The target is an anti-sigma factor antagonist from *Micromonospora*, a member of the protein family that frees sigma factors by binding the anti-sigma factors that hold them. The sequence may be one domain of the full protein.

Target: MSVVGARFVVMGQREDRFHVEISVDDHVVDVRATGEVDIATVAAFRSALWSAPARPVLRLDLSGVRVLSAAGVRALVAAHLRIRARGGELVLLRPDPVVVRVLRATGLHRVIPIVDPCADRELVAC

The site is a helical surface, with small and greasy residues (A70, V73, V77, L81, A105, L108, V111) set among arginines (R74, R84, R101, R110). T106 and G107 lie near its middle. The binder is a 65-residue minibinder whose helices 1 and 3 face the target, while helix 2 mostly supports them.

Starting binder: PEEEEEEEEEEIRLFKRIFKNGIEYLKEKGNEEGVEIISKLLKYAKGADNYHELFDLFMDFLEKQ

Backbone model:
Amino acid sequence: MSVVGARFVVMGQREDRFHVEISVDDHVVDVRATGEVDIATVAAFRSALWSAPARPVLRLDLSGVRVLSAAGVRALVAAHLRIRARGGELVLLRPDPVVVRVLRATGLHRVIPIVDPCADRELVAC
Amino acid sequence: PEEEEEEEEEEIRLFKRIFKNGIEYLKEKGNEEGVEIISKLLKYAKGADNYHELFDLFMDFLEKQ
């Protein structure tokens, strides 16, 4: 599998507990994560975020993510900072309620925009 | 003129925000010991560049709560 392209990341997918789909447009790259992000799969998660083609906006769709562990949070922090450093923006789409709770516990919901009615422009919980 | 360094690395600032939010989270749960522990970690971080290690400790602590 190519590690540079928009492909499923092979790490951790041996049991298909986690996979990623990447779709690239001119202005936006969409990364859809599905499964569990934990110590066993976080390398695949990071690899997907790092290998995604650079665009002004990276939209990370978390609707299929059922687990976001401490390792996953750290990867989100690193991705956010890396993308900002290159002039881009990371935004989160449709985090599952379990993931929302993690984002709230860390306060990341106020740092990384969540694209839904309540979130991104004011960084204020509705 | 000091403003160009105004921001320590954005990463450090972000970790500080995460620690502060963790304190609020623990207060909401009524975990007074947790608040005290995390507050001490924040105080230690003021003079150190080991935020990754502190972040791991912080998250590990939160997961055990």

At the outset, binder residues L14, I18, F55 and M59 cover the greasy patches, while E10 and D56 form salt bridges with target R84 and R74. Every structure and every ranking here comes from a model, and none has been tested at the bench. Each round compares a variant with the incumbent, the best design so far.

### Round 1: L14Y, I18F, F55Q, E63L

What happens when helix 1 takes L14Y and I18F while helix 3 takes F55Q and E63L?

Prediction: the variant ranks far worse, and the starting design stays the incumbent. In that design, L14 sits against target V77, L81 and V111, I18 against T106 and L108, and F55 against V73 and R74, with E63 only grazing S69 and A70. The model finds no trustworthy placement for the variant, so its new contacts can't be read. One possible factor is F55Q, which swaps an aromatic ring for a polar amide, but the four mutations can't be separated.

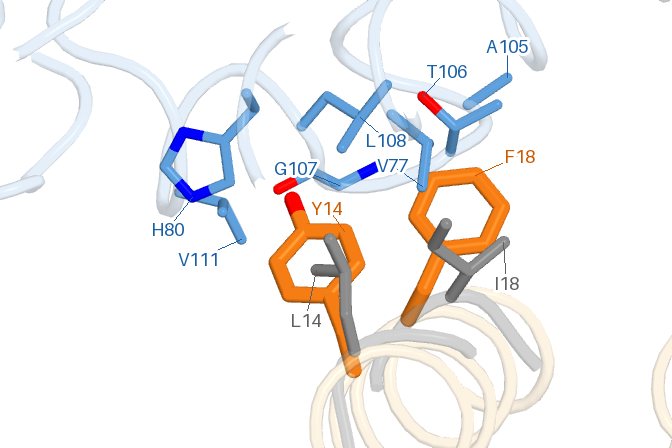
L14Y and I18F (orange) over the original side chains (gray), laid onto the earlier pose, with target residues including V77, L108 and V111 in blue. Throughout, dashed lines are the polar contacts of just the one model drawn; the discussion ignores those that don't recur across predictions.

### Round 2: I18L

Does the branching of the side chain matter at position 18, on helix 1?

Prediction: I18L scores far above the starting design and becomes the incumbent. Isoleucine and leucine both rest on target T106 and L108, so the direct contacts look the same. Around them, N21 trades side-chain hydrogen bonds to the backbone of R104 and A105 for one to the backbone of T106, D56 gains contact with A70, and F58 reaches T106. The two side chains are equally greasy and equal in size, so the likely difference is shape, with leucine letting its neighbors settle better.

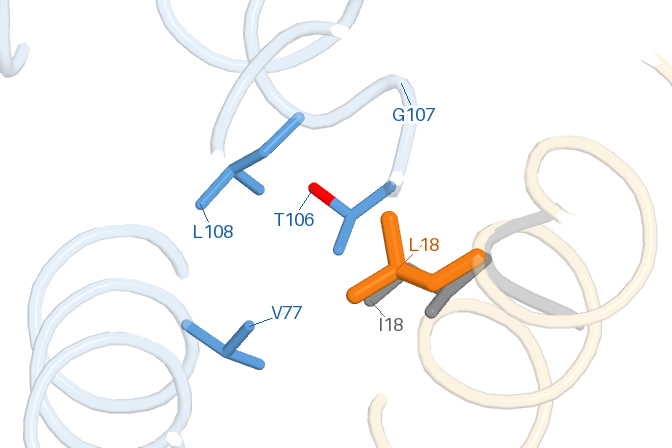
I18L beside target residues V77, T106, G107 and L108.

### Round 3: F15Y, N31A

What do a hydroxyl on helix 1 (F15Y) and a trimmed loop residue (N31A) do together?

Prediction: the pair outperforms the incumbent in silico and replaces it. Y15 keeps F15's place against target R74 and V77, and position 31 has no steady target contact before or after. Elsewhere, F55 adds A70 and T106, M59 moves from T106 to V102, and N21 loses its hydrogen bond to the backbone of T106. Tyrosine may suit this spot because it keeps the ring and adds a polar group beside an arginine, though N31A could share the credit.

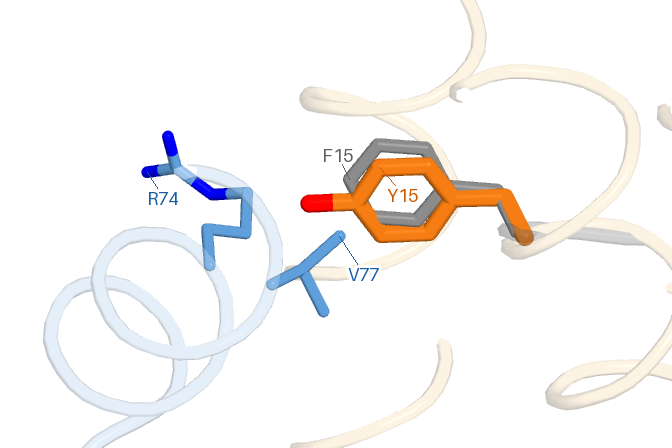
F15Y beside target residues R74 and V77.

### Round 4: E11Y, F55I

Can a larger side chain at position 11 on helix 1 be paired with a smaller one at position 55 on helix 3?

Prediction: this is a poorer predicted binder, and the incumbent stays. Y11 keeps E11's contact with target L81 and adds V77 and A78. I55 holds on to V73 and R74 but gives up F55's contacts with A70 and T106, and Y15 loses R74. Small gains by L18, F58 and M59 don't offset this. Isoleucine's smaller, non-aromatic side chain probably covers less of the surface, but E11Y may also contribute.

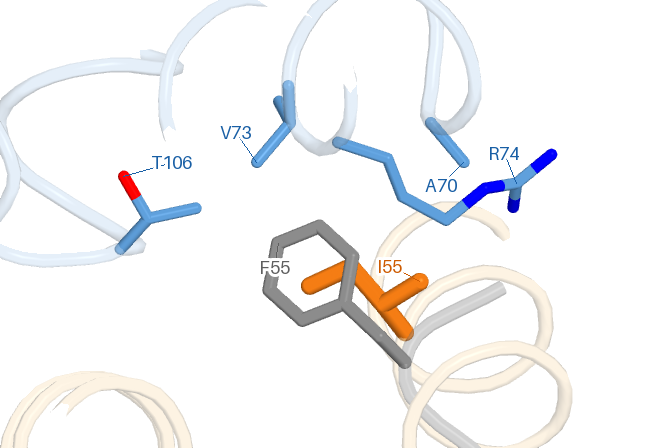
F55I beside target residues A70, V73, R74 and T106.

### Round 5: L18R, G22Q, F55L, F58Y

How does the interface respond to L18R and G22Q on helix 1 with F55L and F58Y on helix 3?

Prediction: predicted binding is far weaker, so the incumbent is kept. There, L18 covers target T106 and L108, F55 spans A70, V73, R74 and T106, F58 touches T106, and G22 comes only lightly near A105. The variant gets no reliable placement. L18R is a plausible contributor, since it puts a positive charge where a greasy side chain met L108, but no single mutation can be blamed.

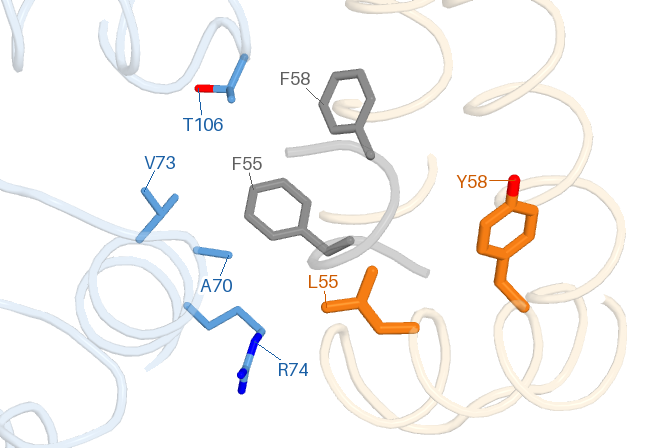
F55L and F58Y laid onto the earlier pose, beside target residues A70, V73, R74 and T106.

### Round 6: L18Y, F55P, M59W, E63N

What if L18Y on helix 1 is joined by F55P, M59W and E63N on helix 3?

Prediction: the combination ranks far worse, and the incumbent holds. L18 and F55 have the target contacts described in the last round, M59 lies against A70 and V102, and E63 has no steady partner. Again the model can't place the variant with confidence. Proline tends to disrupt a helix, so F55P may disturb helix 3 itself, though the other three changes remain possible causes.

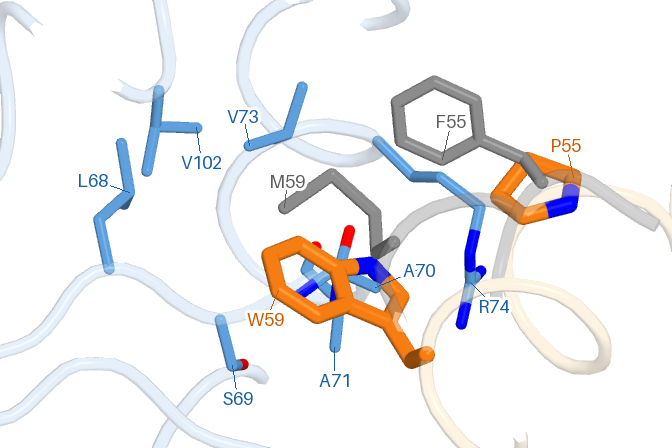
M59W and F55P laid onto the earlier pose, beside target residues including A70, V73, R74 and V102.

### Round 7: N21S, Y25F, H52Q, L62I

Do four modest swaps, N21S and Y25F on helix 1 and H52Q and L62I on helix 3, change the picture?

Prediction: the variant is a better predicted binder and becomes the incumbent. S21 gives up N21's hydrogen bond to target R110 and makes only light contact with A105, T106 and G107. The other three keep their partners: F25 and I62 on A105, Q52 on R74. Q65 gains a hydrogen bond from its backbone to R101, while F55 loses A70 and M59 loses V102. Removing a hydroxyl beside nonpolar A105 may help, but the gain belongs to the set.

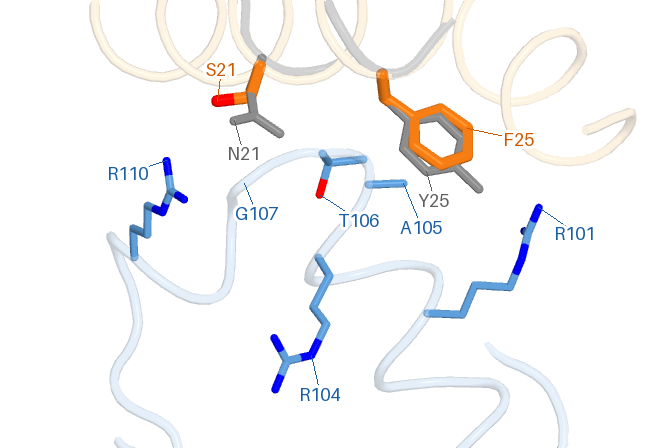
N21S and Y25F beside target residues including A105, T106, G107 and R110.

### Round 8: L42A

Does a helix 2 residue with no steady target contact matter?

Prediction: L42A scores far below the incumbent, which stays. Position 42 touches nothing on the target before or after, and S21 even gains a side-chain hydrogen bond to the backbone of G107. The interface contacts therefore don't explain the drop. A likely reason lies inside the binder, where alanine fills much less space than leucine and may support the helices less well.

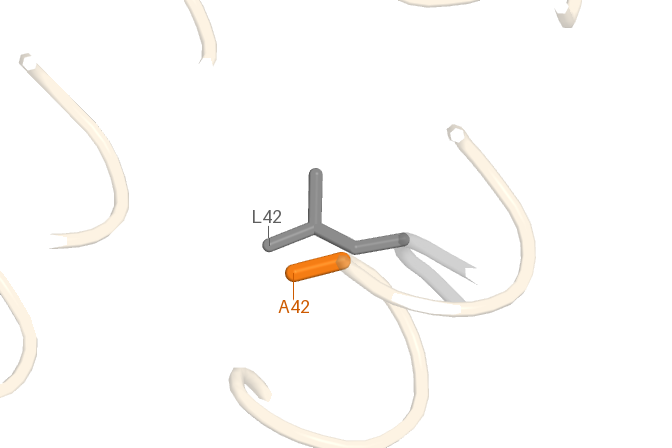
L42A on helix 2, with no target residue close enough to be drawn.

### Round 9: M59Q

Can a polar side chain of similar length stand in for methionine at position 59 on helix 3?

Prediction: M59Q underperforms the incumbent by a wide margin in silico, and the incumbent remains. Q59 keeps M59's contact with target A70 and adds V102, while S21 gains a hydrogen bond to the backbone of G107. Counting contacts would suggest the opposite result. Polarity is the likely problem, as glutamine's amide has to sit against nonpolar alanine and valine.

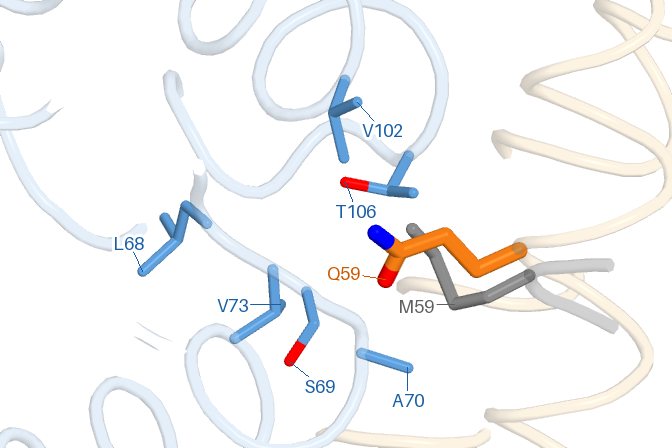
M59Q beside target residues including A70, V73, V102 and T106.

### Round 10: G22L, D56E

What do added bulk on helix 1 (G22L) and a longer acid on helix 3 (D56E) do together?

Prediction: predicted binding is far weaker, and the incumbent is unchanged. L22 now rests on target T106, where G22 only brushed A105. E56 keeps D56's salt bridge with R74 and lies closer along it, and Q52 gains a hydrogen bond to R74. The one listed loss is Q65's backbone hydrogen bond to R101. These contacts don't account for so large a drop; leucine's bulk in place of glycine is one possible cause, but the pair can't be split.

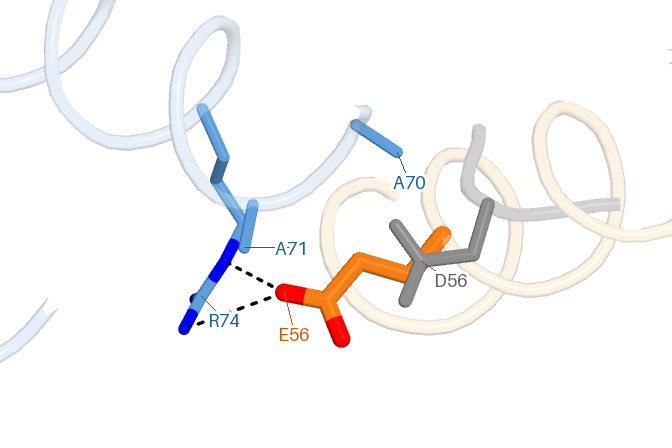
D56E beside target residues A70, A71 and R74.

### Round 11: E10Y, L18N, F25D, D56E

How does the design fare with E10Y, L18N and F25D on helix 1 and D56E on helix 3?

Prediction: the variant ranks far worse, leaving the incumbent in place. Before the change, E10 pairs with target R84 and touches L81, L18 covers L108, F25 sits on A105, and D56 pairs with R74. Afterward no dependable placement emerges. Two greasy contacts become polar or charged, which plausibly hurts at a nonpolar surface, though the separate effects are unknown.

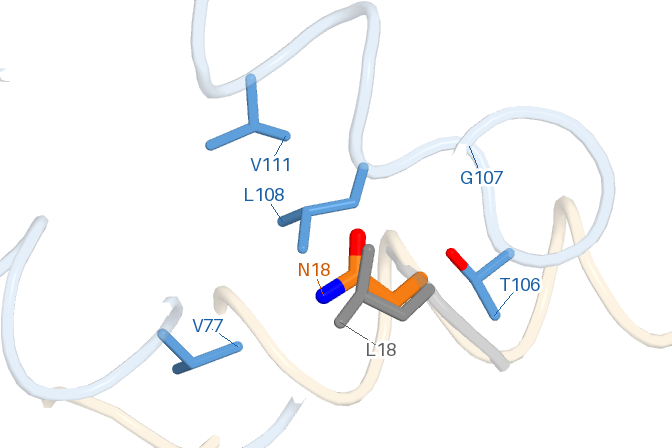
L18N laid onto the earlier pose, beside target residues including T106, L108 and V111.

### Round 12: F58M

Does the side chain at position 58 on helix 3 matter when it has no steady target contact?

Prediction: F58M outranks the incumbent and takes its place. Neither F58 nor M58 holds a steady contact with the target. Nearby, S21 now sits against T106, and D56 touches R74 beyond their salt bridge. The benefit must be indirect, and the contacts don't show its cause; methionine's more flexible chain may simply fit better within the binder.

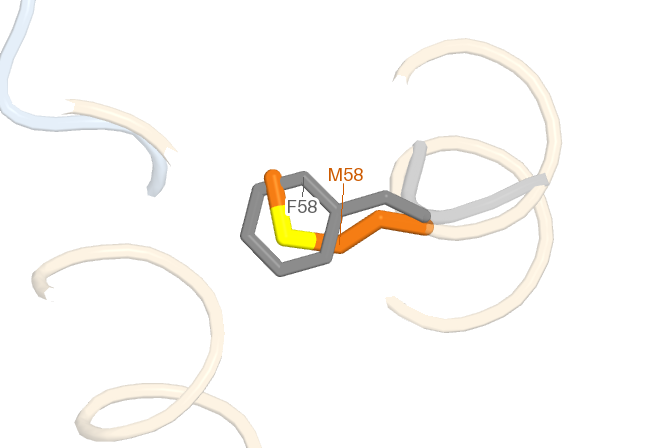
F58M on helix 3, with no target residue close enough to be drawn.

### Round 13: L14W

Is there room for a large aromatic side chain at position 14 on helix 1?

Prediction: L14W scores far below the incumbent, which is retained. W14 keeps L14's contacts with target V77, L81 and V111 and adds H80. Meanwhile E11 loses L81, Y15 loses V77, and D56 loses its extra contact with R74. Tryptophan is much larger than leucine, so it probably gains its own contact by displacing its neighbors.

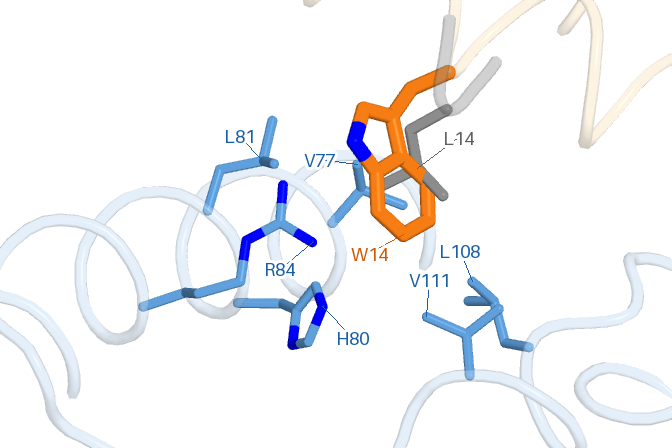
L14W beside target residues including V77, H80, L81 and V111.

### Round 14: E10V

How much does the charge at position 10 on helix 1 contribute?

Prediction: E10V ranks about level with the incumbent, so it is not carried forward. E10 forms a salt bridge with target R84 and rests on L81; V10 loses the salt bridge and only skims L81. Valine can't pair with an arginine, yet the ranking hardly moves. This salt bridge may therefore add little, perhaps because it lies exposed to water.

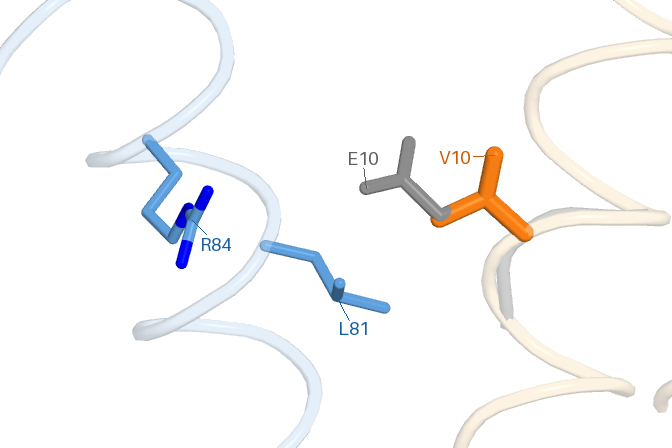
E10V beside target residues L81 and R84.

### Round 15: L18P, S21T, F25L, E63N

What follows from L18P, S21T and F25L on helix 1 with E63N on helix 3?

Prediction: the set is a far poorer predicted binder, and the incumbent stands. In it, L18 covers target L108, S21 touches T106 and hydrogen-bonds to R110, F25 rests on A105, and E63 lightly meets S69 and A70. The variant has no pose worth reading. L18P is a reasonable suspect, since proline fits poorly within a helix, but the other changes aren't cleared.

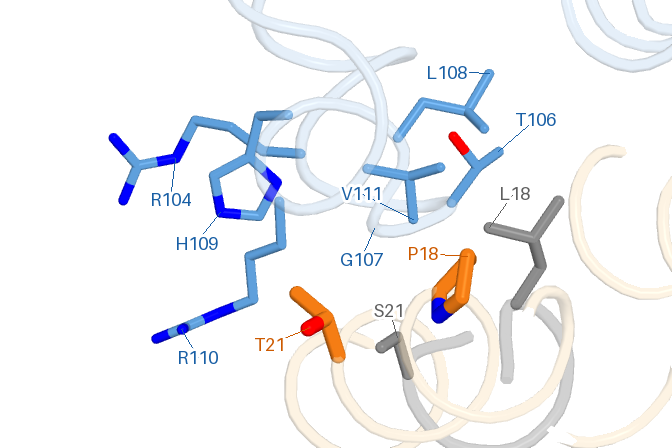
S21T and L18P beside target residues including T106, G107, L108 and R110.

### Round 16: S21L

Can position 21 on helix 1 take a larger, greasy side chain?

Prediction: S21L ranks far worse, and the incumbent keeps its place. S21 touches target T106 and hydrogen-bonds to R110. L21 loses both interactions and lies against G107 and R110 instead. A bulky nonpolar side chain seems a poor match for a spot that has held only small or polar residues in the better designs.

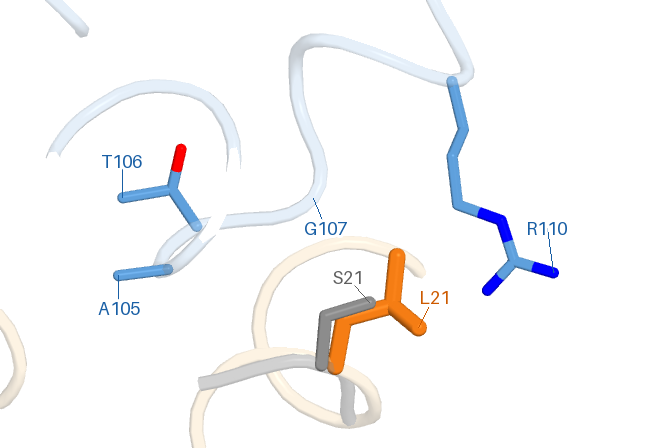
S21L beside target residues A105, T106, G107 and R110.

### The best design

The best design overall is the one from Round 12. It carries F15Y, I18L, N21S, Y25F, N31A, H52Q, F58M and L62I, and it ranks far above the start, with a confidently predicted interface.

Final binder: PEEEEEEEEEEIRLYKRLFKSGIEFLKEKGAEEGVEIISKLLKYAKGADNYQELFDLMMDFIEKQ

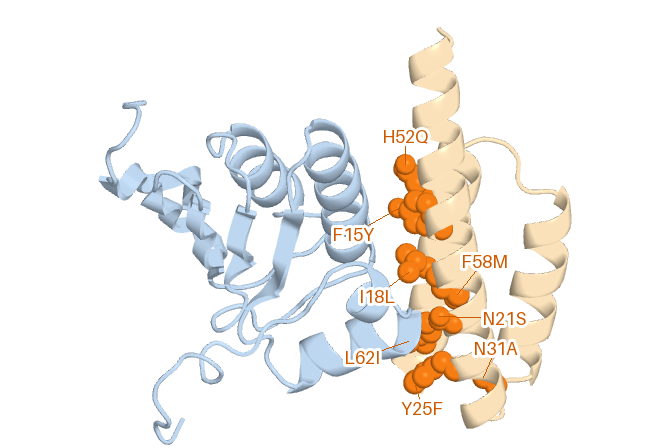
The whole final complex, with the target in pale blue, the binder in pale orange, and the side chains that differ from the start as orange spheres.

### What this target wants from a binder

The predictions favor a greasy core with polar contacts around it. Leucine suits position 14, against target V77, L81 and V111: tryptophan alone ranks far worse there, and tyrosine appears only in a failed group. Leucine also suits position 18, where it clearly beats isoleucine beside L108. Phenylalanine, arginine, tyrosine, asparagine and proline at 18 all appear in failed groups, so their own effects are unproven.

On helix 3, phenylalanine at 55 spans V73, R74 and T106, and every group that replaced it did worse. Methionine suits position 59 against A70, where glutamine alone is heavily penalized. Position 21 favors something small and polar near T106 and R110, and leucine there is a poor choice.

Y15, F25, Q52 and I62 belong to the best design, but they arrived in groups, so the case for each is softer. D56 pairs with R74; glutamate can keep that salt bridge, yet both groups containing it failed. The charge at position 10 looks optional.

Two cautions remain. More contacts don't guarantee a better predicted binder, as L14W and M59Q show. Residues away from the target count too: L42 is worth keeping, and F58M helps without touching the target. With so many arginines at this site, added positive charge is best avoided as a matter of general chemistry; K29 already sits near R101, though no round tests it.